User: What does the starting design look like, and how does it sit on its target, a CAP domain-containing protein from Aquabacterium?

Target: MSRKRFGFASLVVSVAMALATSQARADESIDAVEAQVAELINAQRSLAGLSQLGFDYRLNIVADQHSSDMATNGCFQHDSCDGTNTFDRILAVYPRGGAMGEIIAAGFKDAPSVVDAWMNSPGHRAQILGSDFTAFGVGLVRGGSFGTYWTVDFGALPPVPVVPEPNVGLLAALGLVGVALRARRRGPSMHK

Starting binder: MAYEYGFRVFFVNDEGEKLSFDIDKDMTEEELRELIKEEMKKNDITNPKFFEEVLQFLLKMVKQ

This is the structural model for those sequences.
């Protein structure tokens, strides 16, 4: 591709970063596949005339933890593999408020296949199309006996897409901004 | 390759009362009412406002 069409070194750097970001998504990284699940769910909601769901970092945490638990500890169920109740697992991170939902799957190879399967199941479709939900989180883990484990958690609170930052001015005065930003960006599913 | 999937919807009200449901098929309103009554009995919940809130949510959820 002709970087020279932009004419400036800073523009060439910006194009290279954009292309790298696009390639990372196309390489089916776990984060890219989770984002594709979210996009496909929101596409189904748009077709049904419903509002879009927003990512909530707390729902992302609980979804990722549950998919990891199932893959690592060899169970497939809504309660944790150690028997911890679904309520207690989710409410440890996501504040109490209204209705919540969870859908899970295992063994599907990609986002279109798992979302299609959920949409062809009345109970799963009903959650994806739940008109009272406002937020969701997605967790995909590769591994375990099924090869993939998928969790989507839904909530009815206003979405909080990222972990709230500490006071950036204070961190900058103490020289800590770079550390905080790197920690946030390097978090597994939290940088969504 | 084998596939599995499941779903659960759950409710917590301001009093901390908790209900959850694994609804895997279309259900009539009467079937939903019985399901909620049974789950409330299991959890020693008698709150009629909570019953109605859960019912209205589930009716919207199971409609296609």
């Amino acid at each position: 591709m002709s970087r020279k069409r932009f004419g400036f070194a800073s523009l060439v750097v910006s194009v290279a970063m954009a292309l790298a970001t696009s390639q990372a998504r196309a390489d089916e990284s776990i984060d890219a596949v989770e984002a594709q699940v979210a996009e496909l769910i929101n596409a189904q909601r748009s077709l049904a005339g419903l509002s879009q769901l927003g990512f909530d970092y707390r729902l992302n945490i609980v979804a990722d933890q549950h998919s990891s638990d199932m893959a690592t500890n060899g169970c497939f169920q809504h309660d944790s593999c150690d028997g911890t109740n679904t309520f207690d697992r989710i409410l440890a991170v996501y504040p109490r408020g209204g209705a919540m939902g969870e859908i899970i799957a295992a063994g599907f190879k990609d986002a279109p296949s798992v979302v299609d399967a959920w949409m062809n199941s009345p109970g799963h479709r009903a959650q994806i199309l739940g008109s009272d939900f406002t937020a969701f989180g997605v967790g995909l883990v590769r591994g375990g006996s099924f090869g993939t484990y998928w969790t989507v958690d839904f909530g009815a609170l206003p979405p909080v897409p990222v972990v709230p930052e500490p006071n950036v001015g204070l961190l900058a005065a103490l020289g800590l901004v770079g550390v905080a930003l790197r920690a946030r960006r390097r978090g597994p599913s939290m940088h969504k | 390759m084998a596939y599995e999937y499941g779903f659960r919807v759950f409710f917590v009200n301001d009093e901390g009362e908790k209900l959850s449901f694994d609804i895997d098929k279309d259900m009539t309103e009467e079937e939903l009412r019985e399901l909620i009554k049974e789950e409330m009995k299991k959890n020693d919940i008698t709150n009629p406002k909570f019953f109605e809130e859960v019912l209205q949510f589930l009716l919207k959820m199971v409609k296609q």

Model: The binder's first strand runs along a target strand, pairing backbones with target M100, E102 and I104. Its second strand lies against target F87 and D88, and its second helix meets target A99, A126, D132 and F133. Every structure and binding effect here is computed, not measured.

User: Choose one label for the replacement F57W: beneficial, detrimental or neutral.

Model: Detrimental, by prediction. Binder F57, on the second helix, rests against target A99, D132 and F133. With tryptophan, no reliable complex emerges, so the larger ring may fit poorly there.

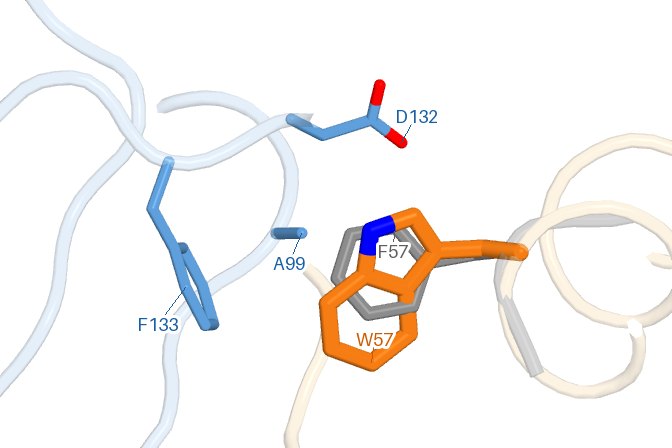
F57W near target A99, D132 and F133, with the old side chain gray, the new one orange and target residues blue. Each close-up shows one of several predicted models, with close polar atoms joined by dashes; the description keeps to bonds found in a majority of the models.

User: Which way does affinity move with Y3D and G6S?

Model: Downward, in the prediction. Binder Y3 lies on target G107 and F108, while binder G6 hydrogen-bonds through its backbone to target I104 and H124. The new design's placement is uncertain. Trading a ring for a charge beside F108 could be costly, but the replacements cannot be judged separately.

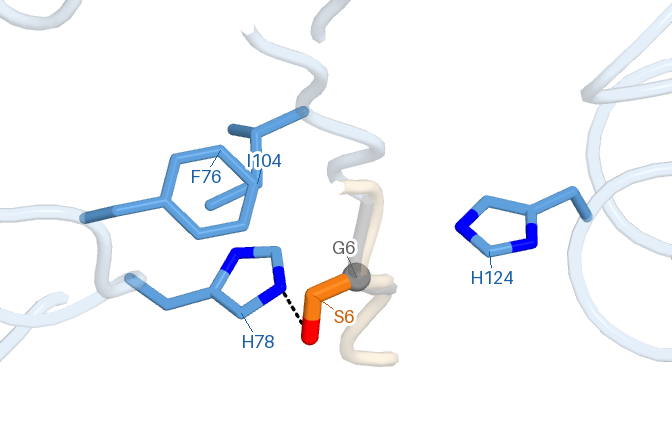
G6S with target F76, H78, I104 and H124.

User: Can you tell me whether F7I with R8N damages the interface?

Model: Yes, predicted binding suffers. In the first strand, F7 touches target I103, G123 and H124, and R8 forms a salt bridge with target D79 and a hydrogen bond with T86. This design has no dependable pose. Asparagine is short and uncharged, which may matter, though isoleucine could also contribute.

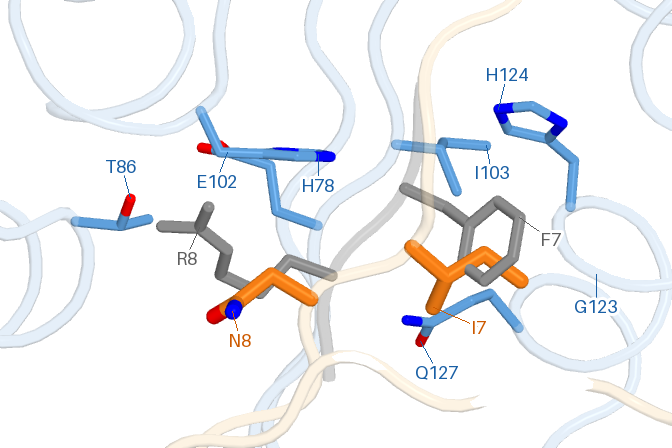
F7I and R8N with target H78, T86, I103 and H124.

User: Does the binder bind better with Y3F and K18E?

Model: No, it is predicted to bind worse. Y3F removes a hydroxyl near target F108. K18E reverses a second-strand charge that pairs with target D88. Repulsion is a plausible cause, but no trustworthy pose shows it.

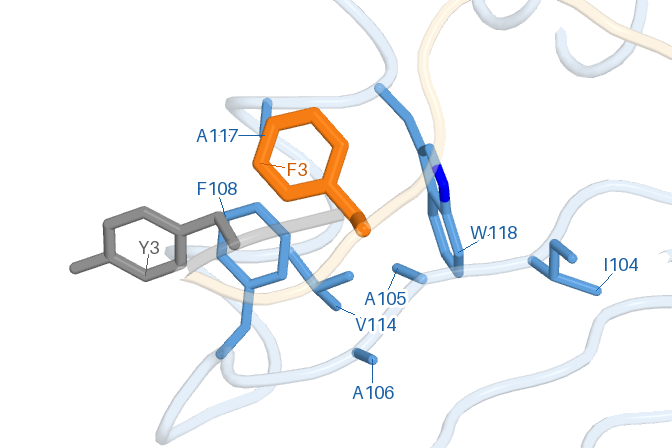
Y3F laid onto the earlier design's pose, near target A105, A106 and F108.

User: Which label suits Y5L: beneficial, detrimental or neutral?

Model: Roughly neutral, as modelled. Leucine keeps the tyrosine's contacts with target A105, F108 and H124, exchanging S121 for A117, and binder K25 now touches target P122. The spot seems to accept either bulky side chain. The parent sequence, meaning the best so far, remains the starting one.

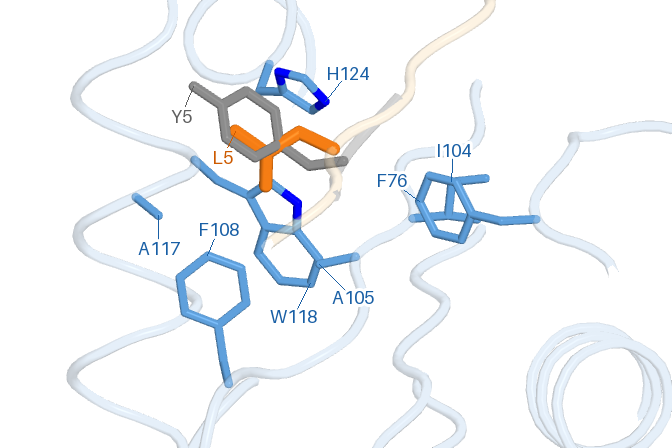
Y5L with target A105, F108, A117 and H124.

User: Where does affinity go with F7Q and F11Y?

Model: Sharply upward, by prediction. Binder Q7 gives up target I103, stays against G123 and H124, and adds a hydrogen bond to Q127. Binder Y11 keeps target A99 and extends to G98. Binder V9 also meets target Q127, and D14's backbone bonds to target R96, while V12 leaves target F87. An amide plausibly suits the polar surroundings of position 7, but the credit belongs to the pair. Both enter the parent sequence.

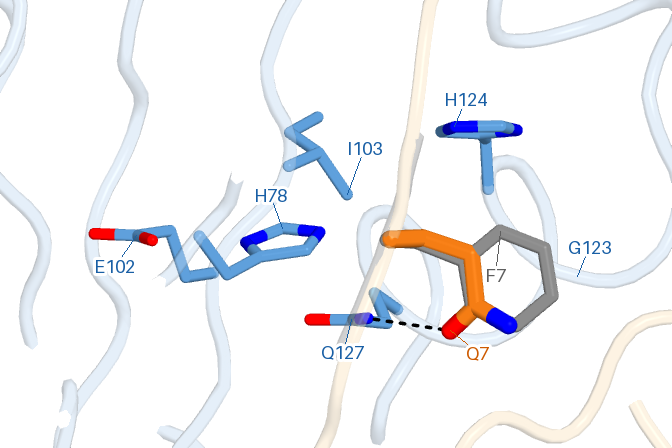
F7Q with target H78, G123, H124 and Q127.

User: Do Y5S and F10Y harm the interface?

Model: Yes, predicted binding suffers badly. Binder Y5 covers target A105, F108 and H124, and binder F10 nestles among target T86, F87, I90 and M100. The model cannot place this design with confidence. Serine may offer too little surface where tyrosine and leucine both serve, though the new hydroxyl at position 10 could also matter.

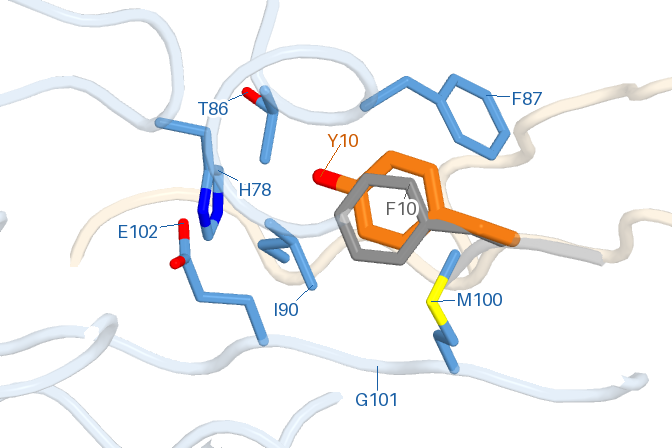
F10Y with target T86, F87, I90 and M100.

User: Is binding better with F10Y and K18R?

Model: Yes, predicted binding improves, and both join the parent sequence. Binder Y10 retains target T86, F87, M100 and G101 but loses I90 and E102. Binder R18 preserves the contact with target F87 and the salt bridge to D88, while R8 loses its hydrogen bond to target T86. These contacts do not explain the gain. Still, tyrosine can work at position 10, which points toward Y5S as the previous design's trouble.

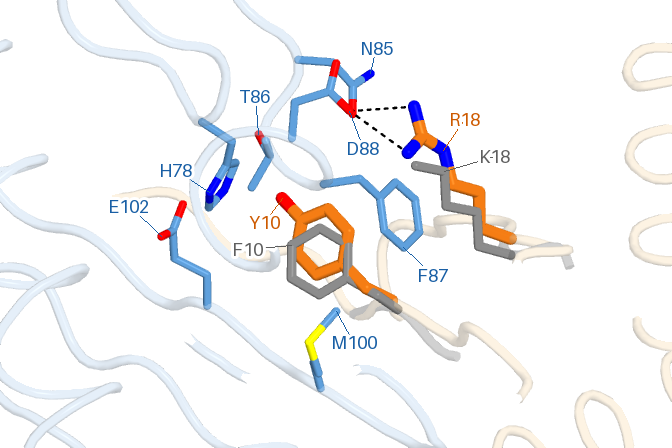
F10Y and K18R with target T86, F87, D88 and M100.

User: Is F57A beneficial, detrimental or neutral?

Model: Strongly detrimental, the model predicts. Alanine removes the ring that meets target A99, D132 and F133, and the pose becomes unreliable. Since tryptophan also fares worse, the site appears to need a particular size and shape.

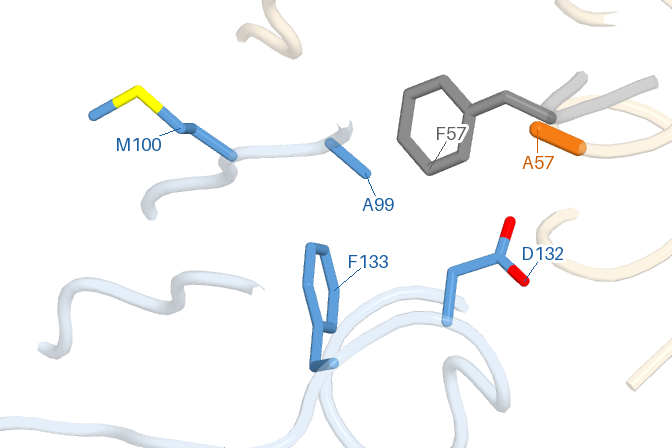
F57A with target A99, M100, D132 and F133.

User: In which direction do R8V and F57N move affinity?

Model: Steeply downward, as computed. Binder R8 lies along target H78, its backbone bonded to E102 and Q127. Valine shortens that side chain, while asparagine puts a small polar group where F57 meets target F133. No convincing complex forms, and either loss could be responsible.

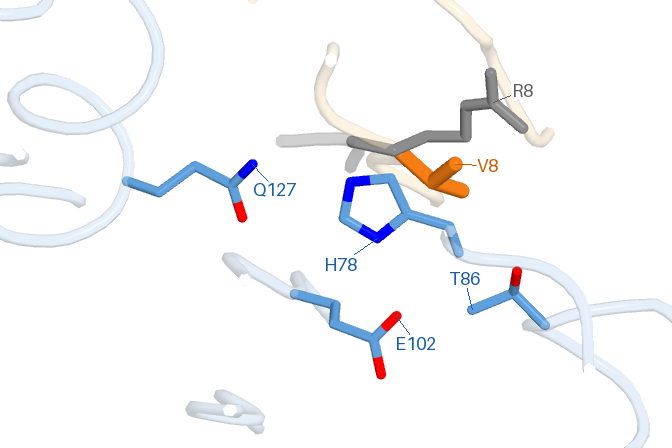
R8V with target H78, T86, E102 and Q127.

User: Would R8Y with S20A damage the interface?

Model: Yes, predicted binding falls a long way. Binder S20 only grazes target F87, so suspicion rests on exchanging the flexible, charged R8 for a rigid ring beside target H78. Without a settled pose, that remains an inference.

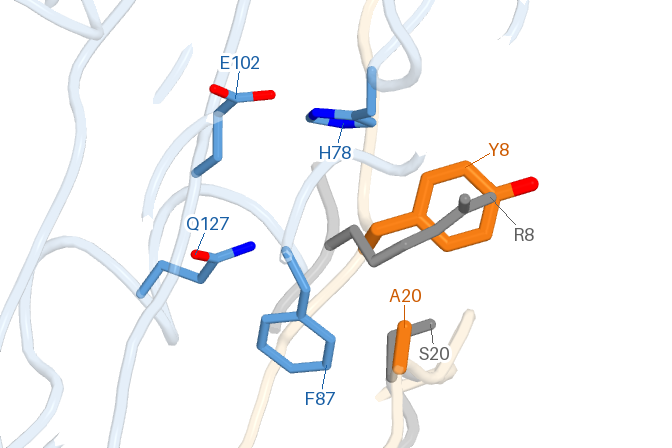
R8Y and S20A with target H78, F87, E102 and Q127.

User: Does the binder hold on better with R8K and L19Y?

Model: No, it is expected to bind far worse. Lysine keeps the charge beside target H78 but lacks arginine's flat guanidinium group. Binder L19 hardly reaches target F87, though tyrosine there might disturb the binder's own fold. The pose is again uncertain. Arginine looks preferred at position 8, but no design replaces it alone.

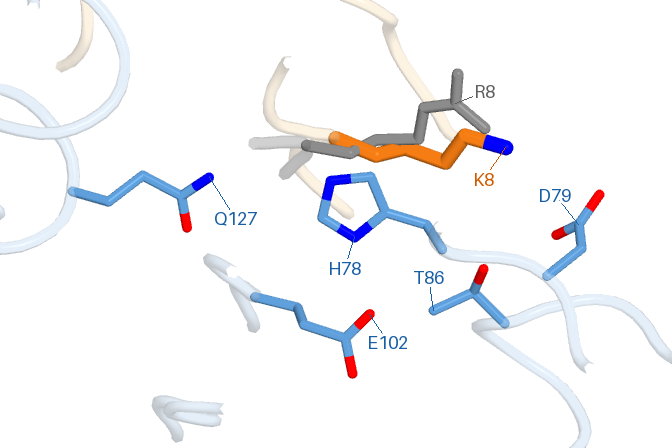
R8K with target H78, D79, T86, E102 and Q127.

User: How would you label E4P: beneficial, detrimental or neutral?

Model: Beneficial, in the prediction. In the loop before the first strand, proline keeps the glutamate's contacts with target F76 and F146 and its backbone bond to A106, and now also presses against A106. A nonpolar ring probably suits these aromatic neighbors and may stiffen the loop. The parent sequence takes up P4.

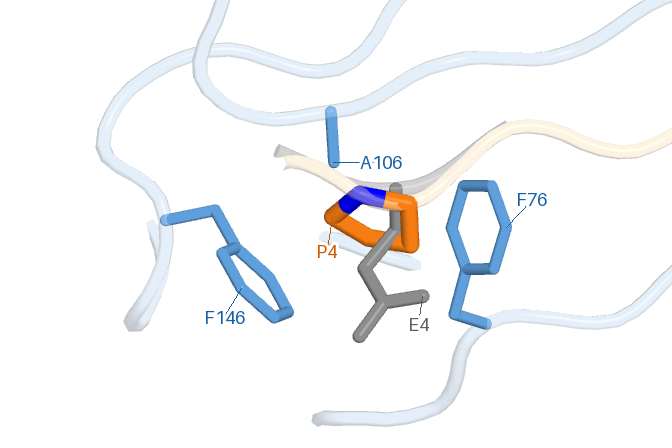
E4P with target F76, A106 and F146.

User: What direction does affinity take with G6S alone?

Model: Upward, as modelled, so S6 is kept too. The backbone bonds to target I104 and H124 persist, while the new side chain touches I104 and H78 and hydrogen-bonds to H78. Serine seems small enough to fit while adding a polar link. This suggests Y3D drove the earlier paired loss, although the parent sequence has changed since then.

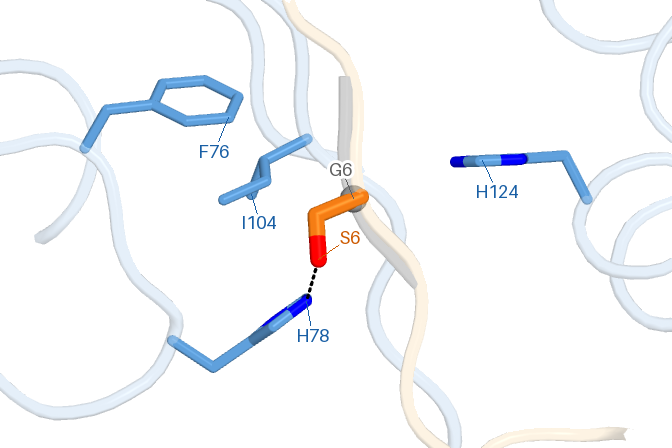
G6S with target F76, H78, I104 and H124.

User: Is the interface damaged by F57W with V62I?

Model: Yes, predicted binding drops greatly. Binder W57 touches target A99 and D132 but loses F133, and position 62 has no stable target contact with either side chain. Binder S6, Q7 and K25 gain target F76, I103 and A126 respectively, while I23 leaves target G123. Tryptophan may be shifting the fit, though V62I could contribute.

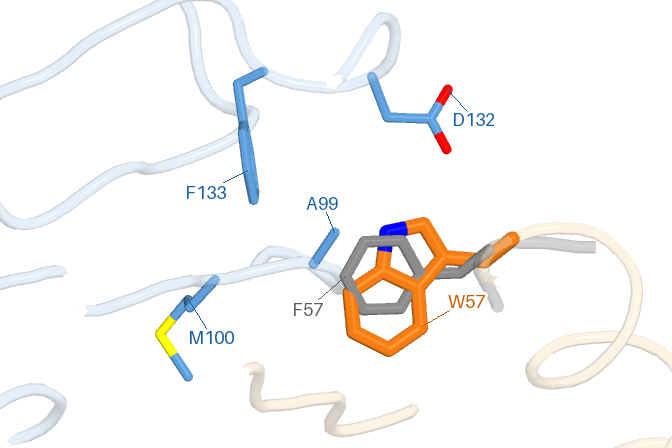
F57W with target A99, M100, D132 and F133.

User: Does the binder do better with F57W and M61L?

Model: No, predicted binding is worse. W57 again misses target F133, and binder L61 keeps target A126 but loses methionine's reach to Q127 and G130. S6 and Q7 make the same gains as in the previous design, while binder Y5 leaves target S121 and I23 leaves G123. With tryptophan present, leucine's own effect is unclear.

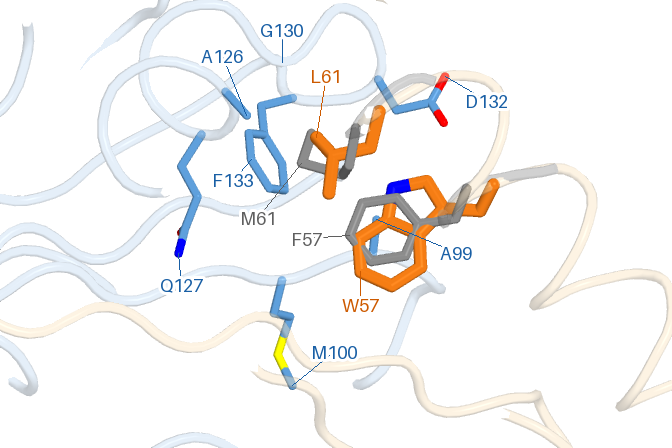
F57W and M61L with target A99, A126, Q127, G130 and F133.

User: Which design is best overall?

Model: The one carrying E4P, G6S, F7Q, F10Y, F11Y and K18R. It is predicted to bind far better than the start, with a confidently modelled interface.

Final binder: MAYPYSQRVYYVNDEGERLSFDIDKDMTEEELRELIKEEMKKNDITNPKFFEEVLQFLLKMVKQ

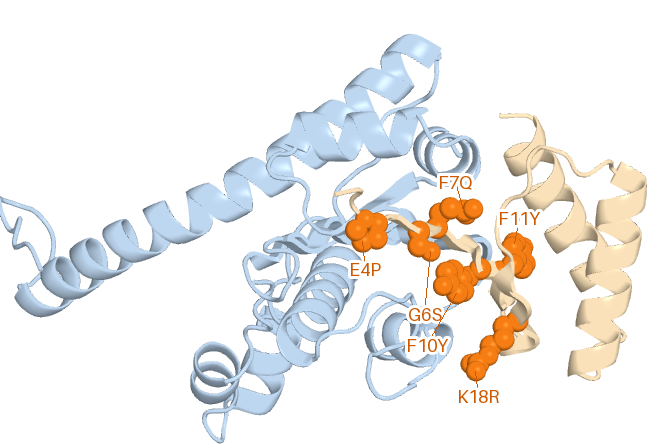
The whole final complex, with the target pale blue, the binder pale orange and side chains that differ from the start as orange spheres.

User: What does this target want from a binder?

Model: The predictions favor a strand paired along target G98 to A106, with side chains matched to each patch beside it. That means proline at binder position 4 against target F76 and F146, tyrosine or leucine at 5 against F108, and serine at 6 bonding to H78.

Glutamine at 7 bonding to target Q127, tyrosines at 10 and 11, and arginine at 18 facing target D88 are also favored, though their gains come in pairs. In the final model, binder Y10 hydrogen-bonds to target T86. The predictions support keeping an aromatic ring at 3, arginine at 8 and, most clearly, phenylalanine at 57 against target F133.

They disfavor tryptophan or a small residue at 57. More tentatively, since the evidence comes from paired replacements, they argue against acidic residues at 3 or 18, serine at 5, and giving up R8.